Substitutions in a minibinder against a Streptomyces AAA family ATPase

The target is an AAA family ATPase from Streptomyces, and its sequence here may represent a single domain: MAAAAPVAHLTYQHRTLTPATITNARSEAFGWHCSAQGCPVRMDGYGDQRASRQDAADHERRLAVALFEPGTLVVPVGPGGSGKSRFAAMFPSDWVVCLDELRERVSGDAGDQSATPDAVALQDVLIPARLARGLTTVVDSTNVEARVRRGLVDQASRHRRPVAAVVFLTDLDTCEARNAQRPPGRRVPSTVLRRQHEQTLAAMPLLADEGFTDIRTVGGDRS

Its binding site combines helical surfaces with neighboring loops. The starting minibinder has 85 residues: GLTPYQKLLKALRAAEALLKLILENFHDPNADFYKSAVAEVQTAVANVDPNDDKKASELEYNVKYYLDEMRYYFGDKSAERDARQ

Predicted complex (target, then binder):
């Protein structure tokens, strides 16, 4: 039985600098620096923004893969619009299991509700297969329902892997604003979004007793 | 083909049927949420102009969203998912 983990605040890092205008030297037009505490890395002298962004993303990915013990099942918890997808994007794409992407793979449309049973069946193959191999897995979904989290914790336990929760505490107004900017077929209905936010807050005190051994929060910082 | 209003009614009927089964078979606070969400659509449908295709499609989208979530959290796929672990 895993002991209750202390709650740690995860500072979400911004790693890409705004491009600078250079009037006389092209080699220093773009750069980036790491904002992670204690990380001295900064790079400049890029001839174009794409190269600068690519190297910053590679650095961010290296930091992200070190956040959790290898083989951890990483469970974001948060409403639509809270930043879960930006967090998941820090990891190699093959580490991320995303129900919307699976729905799209089986139907051609991430919003096709009739594909959900097939998408869940694929998720139920992918997660345990990765856990059996000791591969870190990020479940990119809201995970706001206790029944869903219990299933994920049980899978990690069966494969004797660590399981971590990352709770997104983004304020409701920000979640609503981001959701309203989504295409109509991708929006979360207002009543559902508010409930997801409420469920996220209600989940916080329950996570340790549910079996999460690593509990982190991401505060409402938006880059 | 069905009109947007007819599609809305079909989706609402499906959501109502599933909600009834959920309320009869589960003691779960989420059932009360979906009861309220579906009731809100029922009220809106009573007031919608059947020829307002835009409004009917908006209501249909919301109902289908609720139906998908109910199927995921309470339907055979939730039980099937647990059994496949």
């Amino acid at each position: 039985m895993a002991a209750a983990a202390p709650v740690a605040h995860l500072t979400y890092q911004h790693r890409t600098l705004t491009p600078a205008t250079i009037t006389n030297a092209r080699s220093e037009a773009f750069g980036w620096h790491c904002s992670a505490q204690g990380c001295p890395v900064r790079m400049d002298g890029y001839g174009d923004q794409r190269a600068s962004r690519q190297d910053a993303a590679d650095h961010e990915r290296r930091l992200a893969v070190a956040l959790f013990e290898p083989g951890t099942l990483v469970v974001p918890v948060g409403p639509g619009g809270s930043g879960k997808s930006r967090f998941a994007a820090m990891f190699p794409s093959d580490w991320v299991v995303c129900l919307d992407e699976l729905r799209e793979r089986v139907s051609g449309d991430a919003g096709d509700q009739s594909a959900t049973p097939d998408a869940v069946a694929l998720q139920d193959v992918l997660i345990p297969a990765r856990l059996a191999r000791g591969l870190t897995t990020v479940v990119d979904s809201t995970n706001v329902e206790a029944r869903v989290r219990r299933g994920l914790v049980d899978q990690a336990s069966r494969h004797r892997r660590p399981v971590a929760a990352v709770v997104f505490l983004t304020d409701l107004d920000t979640c609503e604003a981001r959701n309203a900017q989504r295409p109509p077929g991708r929006r979360v209905p207002s009543t559902v979004l508010r409930r997801q936010h409420e469920q996220t807050l209600a989940a916080m005190p329950l996570l340790a007793d549910e079996g999460f051994t690593d509990i982190r929060t991401v505060g409402g910082d938006r880059s | 083909g069905l009109t947007p209003y007819q599609k809305l009614l079909k989706a609402l009927r499906a959501a109502e049927a599933l909600l009834k089964l959920i309320l009869e078979n589960f003691h779960d606070p989420n059932a009360d949420f979906y009861k309220s969400a579906v009731a809100e659509v029922q009220t809106a449908v009573a007031n919608v102009d059947p020829n307002d295709d835009k409004k009917a499609s908006e209501l249909e989208y919301n109902v289908k969203y609720y139906l998908d979530e109910m199927r995921y959290y309470f339907g055979d796929k939730s039980a099937e998912r647990d059994a496949r672990q």

All complexes of target and binder are modeled, so both the structures and the binding outcomes are predictions rather than measurements. Each design is made from and compared with the reference, the best design so far, which is initially the starting sequence. Substitutions always refer to the binder.

The first design carries N30E in helix 2, where the asparagine hydrogen-bonds to target R195. Predicted binding is essentially unchanged, and the reference stays. E30 forms a salt bridge with R195, perhaps gaining no more than it costs to strip water from the charges.

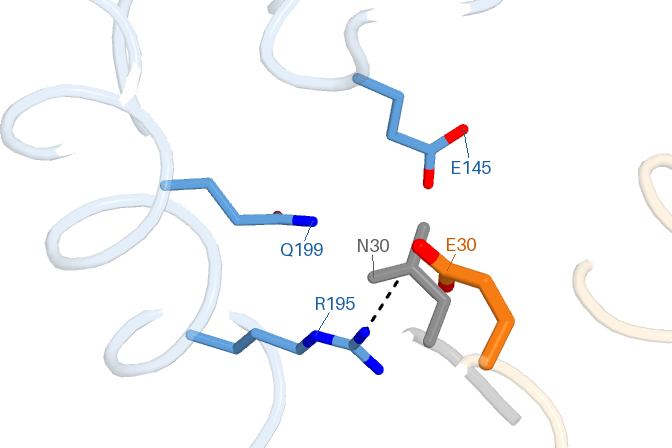
N30E beside target E145, R195 and Q199, with the old side chain gray, the new one orange and target residues blue. Here and below, any dashes link polar atoms that lie close in one sampled model; a bond that most other predictions lack is treated as absent in the text.

F33W and Y66R replace two rings, F33 lying against target T191, V192 and R195, and Y66, in helix 3, against P189 and V192. The calculation strongly disfavors the pair. The binder cannot be placed reliably; added bulk or charge may suit this largely nonpolar patch poorly.

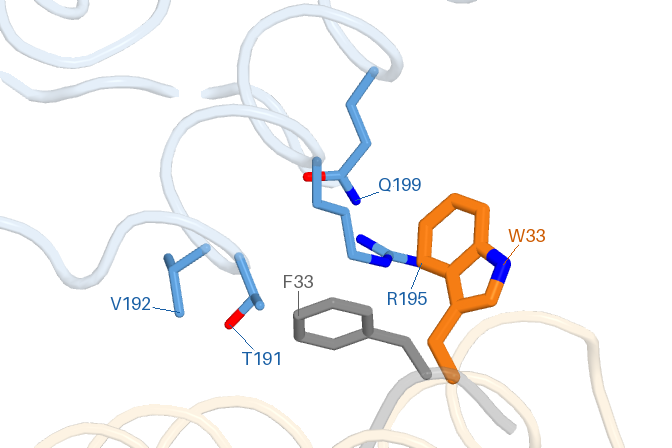
F33W, overlaid on the reference pose, with target T191, V192, R195 and Q199.

N30E returns at the contact with target R195, now alongside S78T, at a helix 3 serine with no stable target partner. This design is a poorer predicted binder. Its placement is uncertain, so contacts offer no explanation, but the neutrality of N30E alone implicates S78T or the combination.

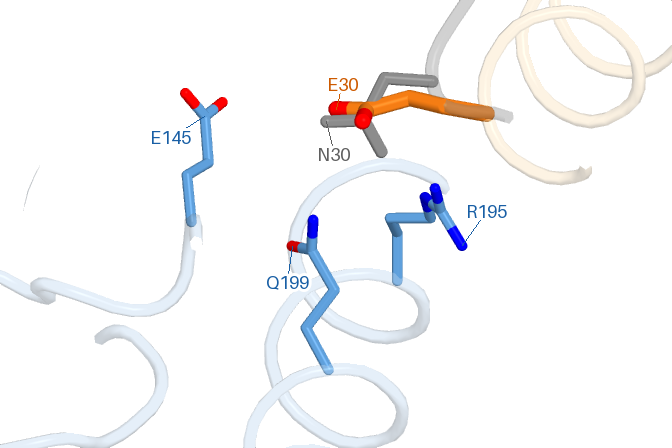
N30E with target E145, R195 and Q199.

D76Y in helix 3 and Q85N at the chain's end alter residues that make no persistent contact with the target. The result is a far better predicted binder and becomes the reference, with both substitutions retained. Y76 rests against target R147, while N85 remains unengaged. The tyrosine is the likelier contributor, since an aromatic face can lie along an arginine, although it is not tested alone.

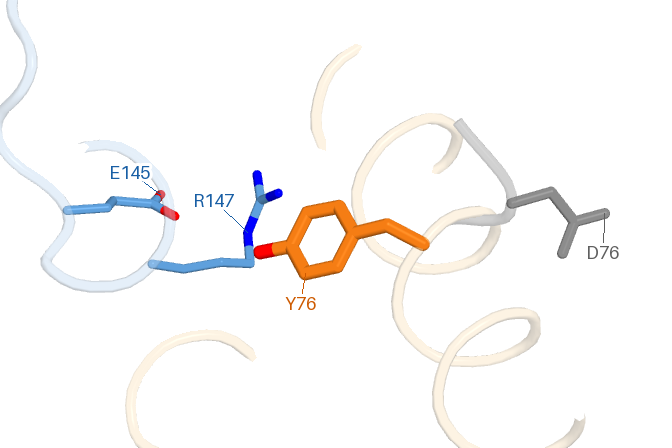
D76Y with target E145 and R147.

V41Y changes a helix 2 valine without a regular target partner, and E69L a helix 3 glutamate that grazes target V192. Together they are heavily disfavored by the calculation. No dependable complex emerges, leaving the cause unresolved.

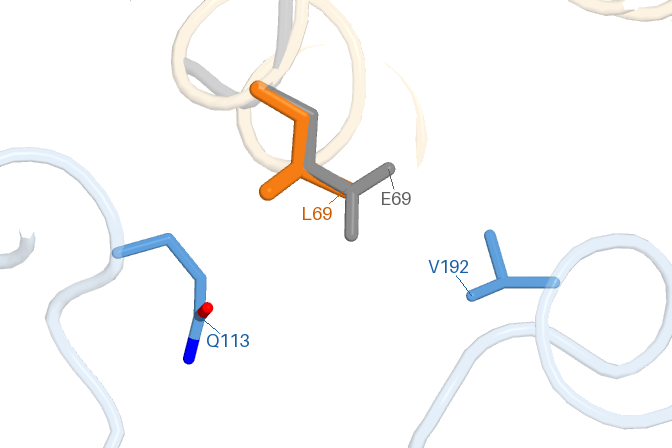
E69L, overlaid on the reference pose, with target Q113 and V192.

N30S and Y76N alter the residues that meet target R195 and R147, respectively. This combination is a far poorer predicted binder. S30 preserves the hydrogen bond to R195, whereas N76 hardly reaches R147, suggesting that the missing ring is the greater loss.

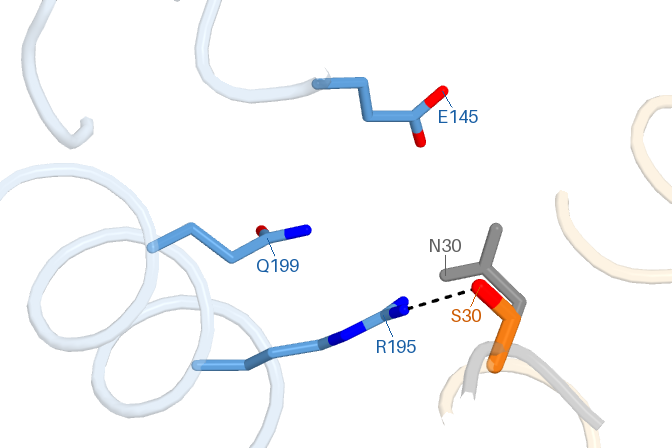
N30S with target E145, R195 and Q199.

Y65K and Y66H replace adjacent tyrosines that both cover target P189 and V192, with Y65 also reaching Q113 and V188. The calculation disfavors this design by a wide margin. Its position on the target is undetermined, plausibly because lysine and histidine are poorer partners for proline and valine.

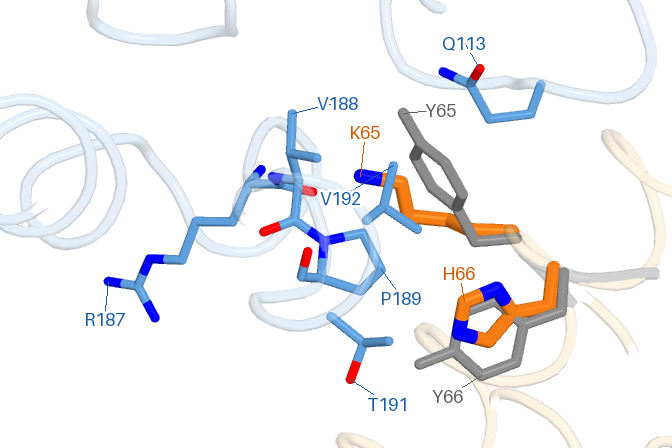
Y65K and Y66H, overlaid on the reference pose, with target Q113, R187, V188, P189, T191 and V192.

Y61K and Y72F also lie in helix 3. Y61 hydrogen-bonds to the target backbone at G185 and R187, and Y72 sits against target T116 and P117. A much poorer predicted binder results, with no trustworthy arrangement of the chains. Losing the hold of Y61 on the loop may be responsible, but removal of the Y72 hydroxyl could also matter.

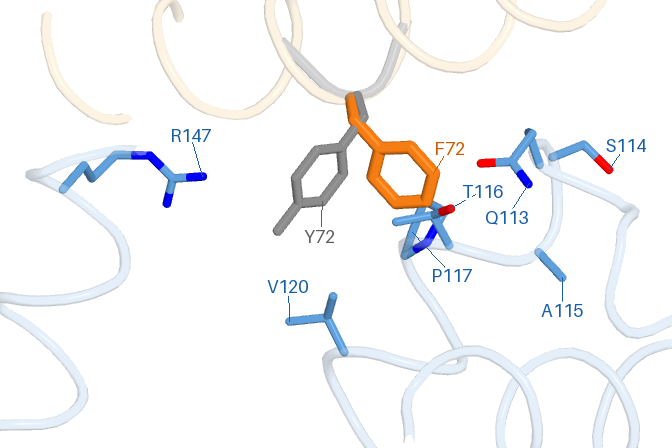
Y72F, overlaid on the reference pose, with target Q113, S114, A115, T116, P117, V120 and R147.

V41F enlarges the unengaged valine, while Y76R replaces the ring on target R147. The pair is strongly disfavored by the calculation. Repulsion between arginines is a possible reason, though the complex is too uncertain to show it or to clear V41F.

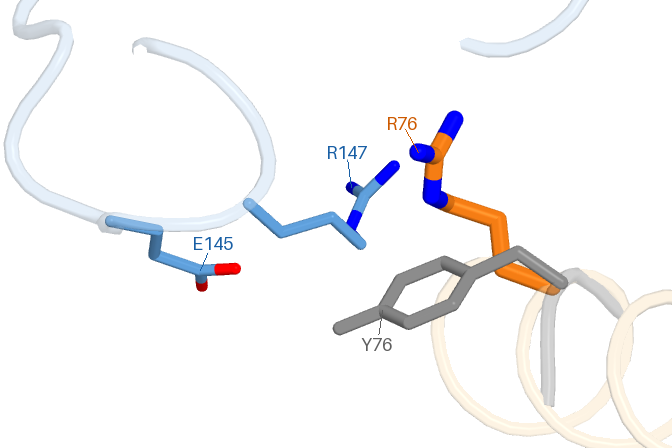
Y76R, overlaid on the reference pose, with target E145 and R147.

Y66V alone shortens a side chain that contacts target P189 and V192. The calculation favors it, and it becomes the reference. V66 only brushes V192, but hydrogen bonds appear elsewhere, from the binder's P29 backbone to target R195 and from Y76 to target E145. The smaller residue may let the helices settle more comfortably onto the site.

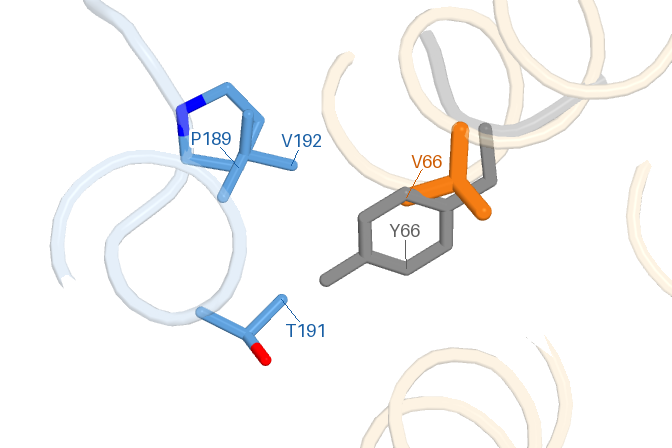
Y66V with target P189, T191 and V192.

F33H and Y65E change rings that converge on target V192, with F33 also touching T191 and R195, and Y65 touching Q113, V188 and P189. This design is a far poorer predicted binder. It has no well-defined binding position, as might be expected when polar and charged groups replace cover for a nonpolar surface.

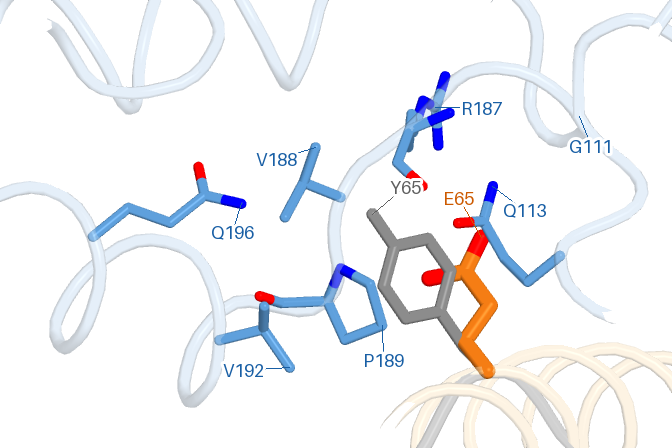
Y65E, overlaid on the reference pose, with target G111, Q113, R187, V188, P189, V192 and Q196.

D68H is paired with Y76Q. D68 contacts target Q113 and S114 and hydrogen-bonds to the S114 backbone, close to the like-charged D112; Y76 engages target E145 and R147. The calculation disfavors the design. H68 keeps the packing without the hydrogen bond, Q76 scarcely meets R147, and the P29 bond to target R195 disappears. A new salt bridge from binder E80 to R147 and relief of the charge repulsion apparently fail to compensate.

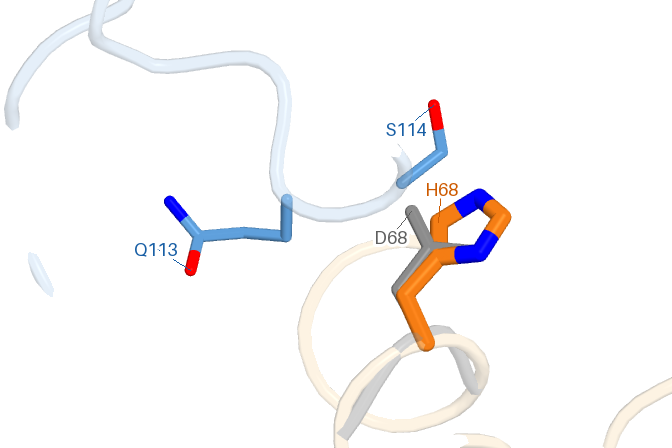
D68H with target Q113 and S114.

Y61Q replaces the tyrosine that lies on target G185 and bonds to the backbone of G185 and R187. The variant is a poorer predicted binder. Q61 makes only glancing contact with target P184, and the P29 bond to R195 is lost. Glutamine can form hydrogen bonds, but probably lacks the reach and flat surface that fit this loop.

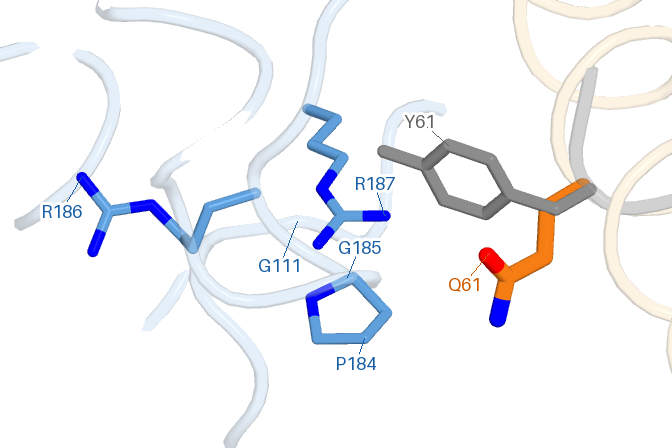
Y61Q with target G111, P184, G185, R186 and R187.

E40L and D68A remove two acids. E40, in helix 2, hydrogen-bonds to target T191 and forms a salt bridge with R194, while D68 holds target Q113 and S114. This pair is sharply disfavored by the calculation. L40 and A68 merely touch T191 and Q113, respectively, and binder Y72 leaves target T116. The lost polar interactions are a likely cause, though the two effects cannot be separated.

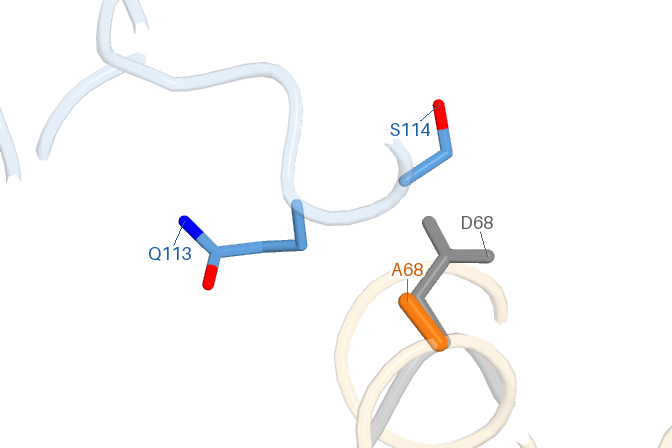
D68A with target Q113 and S114.

P29D and V41Y both fall in helix 2, where the P29 backbone bonds to target R195 and V41 has no lasting target contact. The design is a better predicted binder and becomes the reference. D29 only skims R195, but Y41 lies against target T191 and hydrogen-bonds to it, and binder E40 now packs there too. Closer enclosure of T191 may explain the gain, although neither substitution is isolated. The earlier result with V41Y may therefore reflect E69L or the different background.

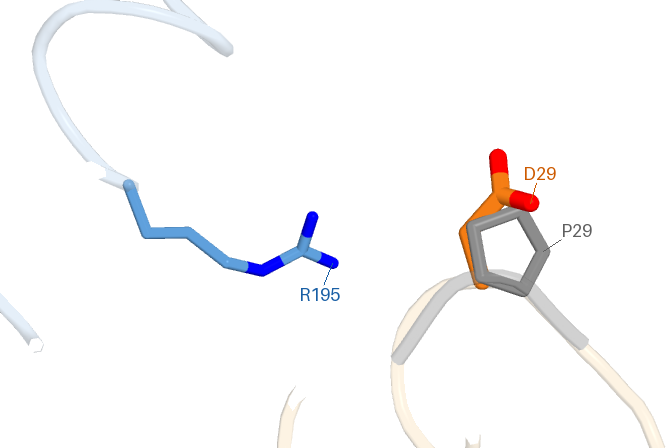
P29D with target R195.

The best design overall carries P29D, V41Y, Y66V, D76Y and Q85N, and is a far better predicted binder than the start. Its sequence is: GLTPYQKLLKALRAAEALLKLILENFHDDNADFYKSAVAEYQTAVANVDPNDDKKASELEYNVKYVLDEMRYYFGYKSAERDARN

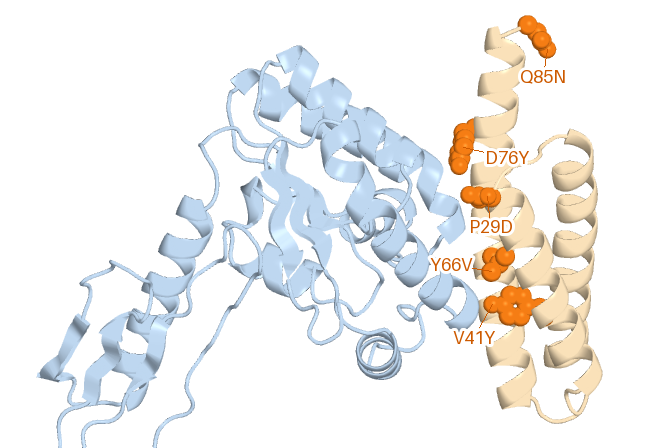
The whole final complex, with the target pale blue, the binder pale orange and side chains that differ from the start as orange spheres.

Against this target, the predictions favor an aromatic face spread over two helices. Binder F33 and Y65 cover the patch around target V192, Y61 holds the loop backbone at G185 and R187, Y72 meets T116 and P117, Y76 lies on R147, and Y41 engages T191. Polar residues complete the interface: a hydrogen-bonding side chain at 30 for target R195, where added charge brings no gain, E40 beside T191, N62 against P189, and D68 at the S114 backbone. At position 66, the small, nonpolar valine is preferred to tyrosine.

The predictions disfavor glutamine at 61, along with designs that put polar or charged residues in place of the rings at 33, 65 or 76, or that remove the acids at 40 and 68. Only positions 30, 61 and 66 are tested singly, so the other preferences remain inferences from paired substitutions and modeled contacts.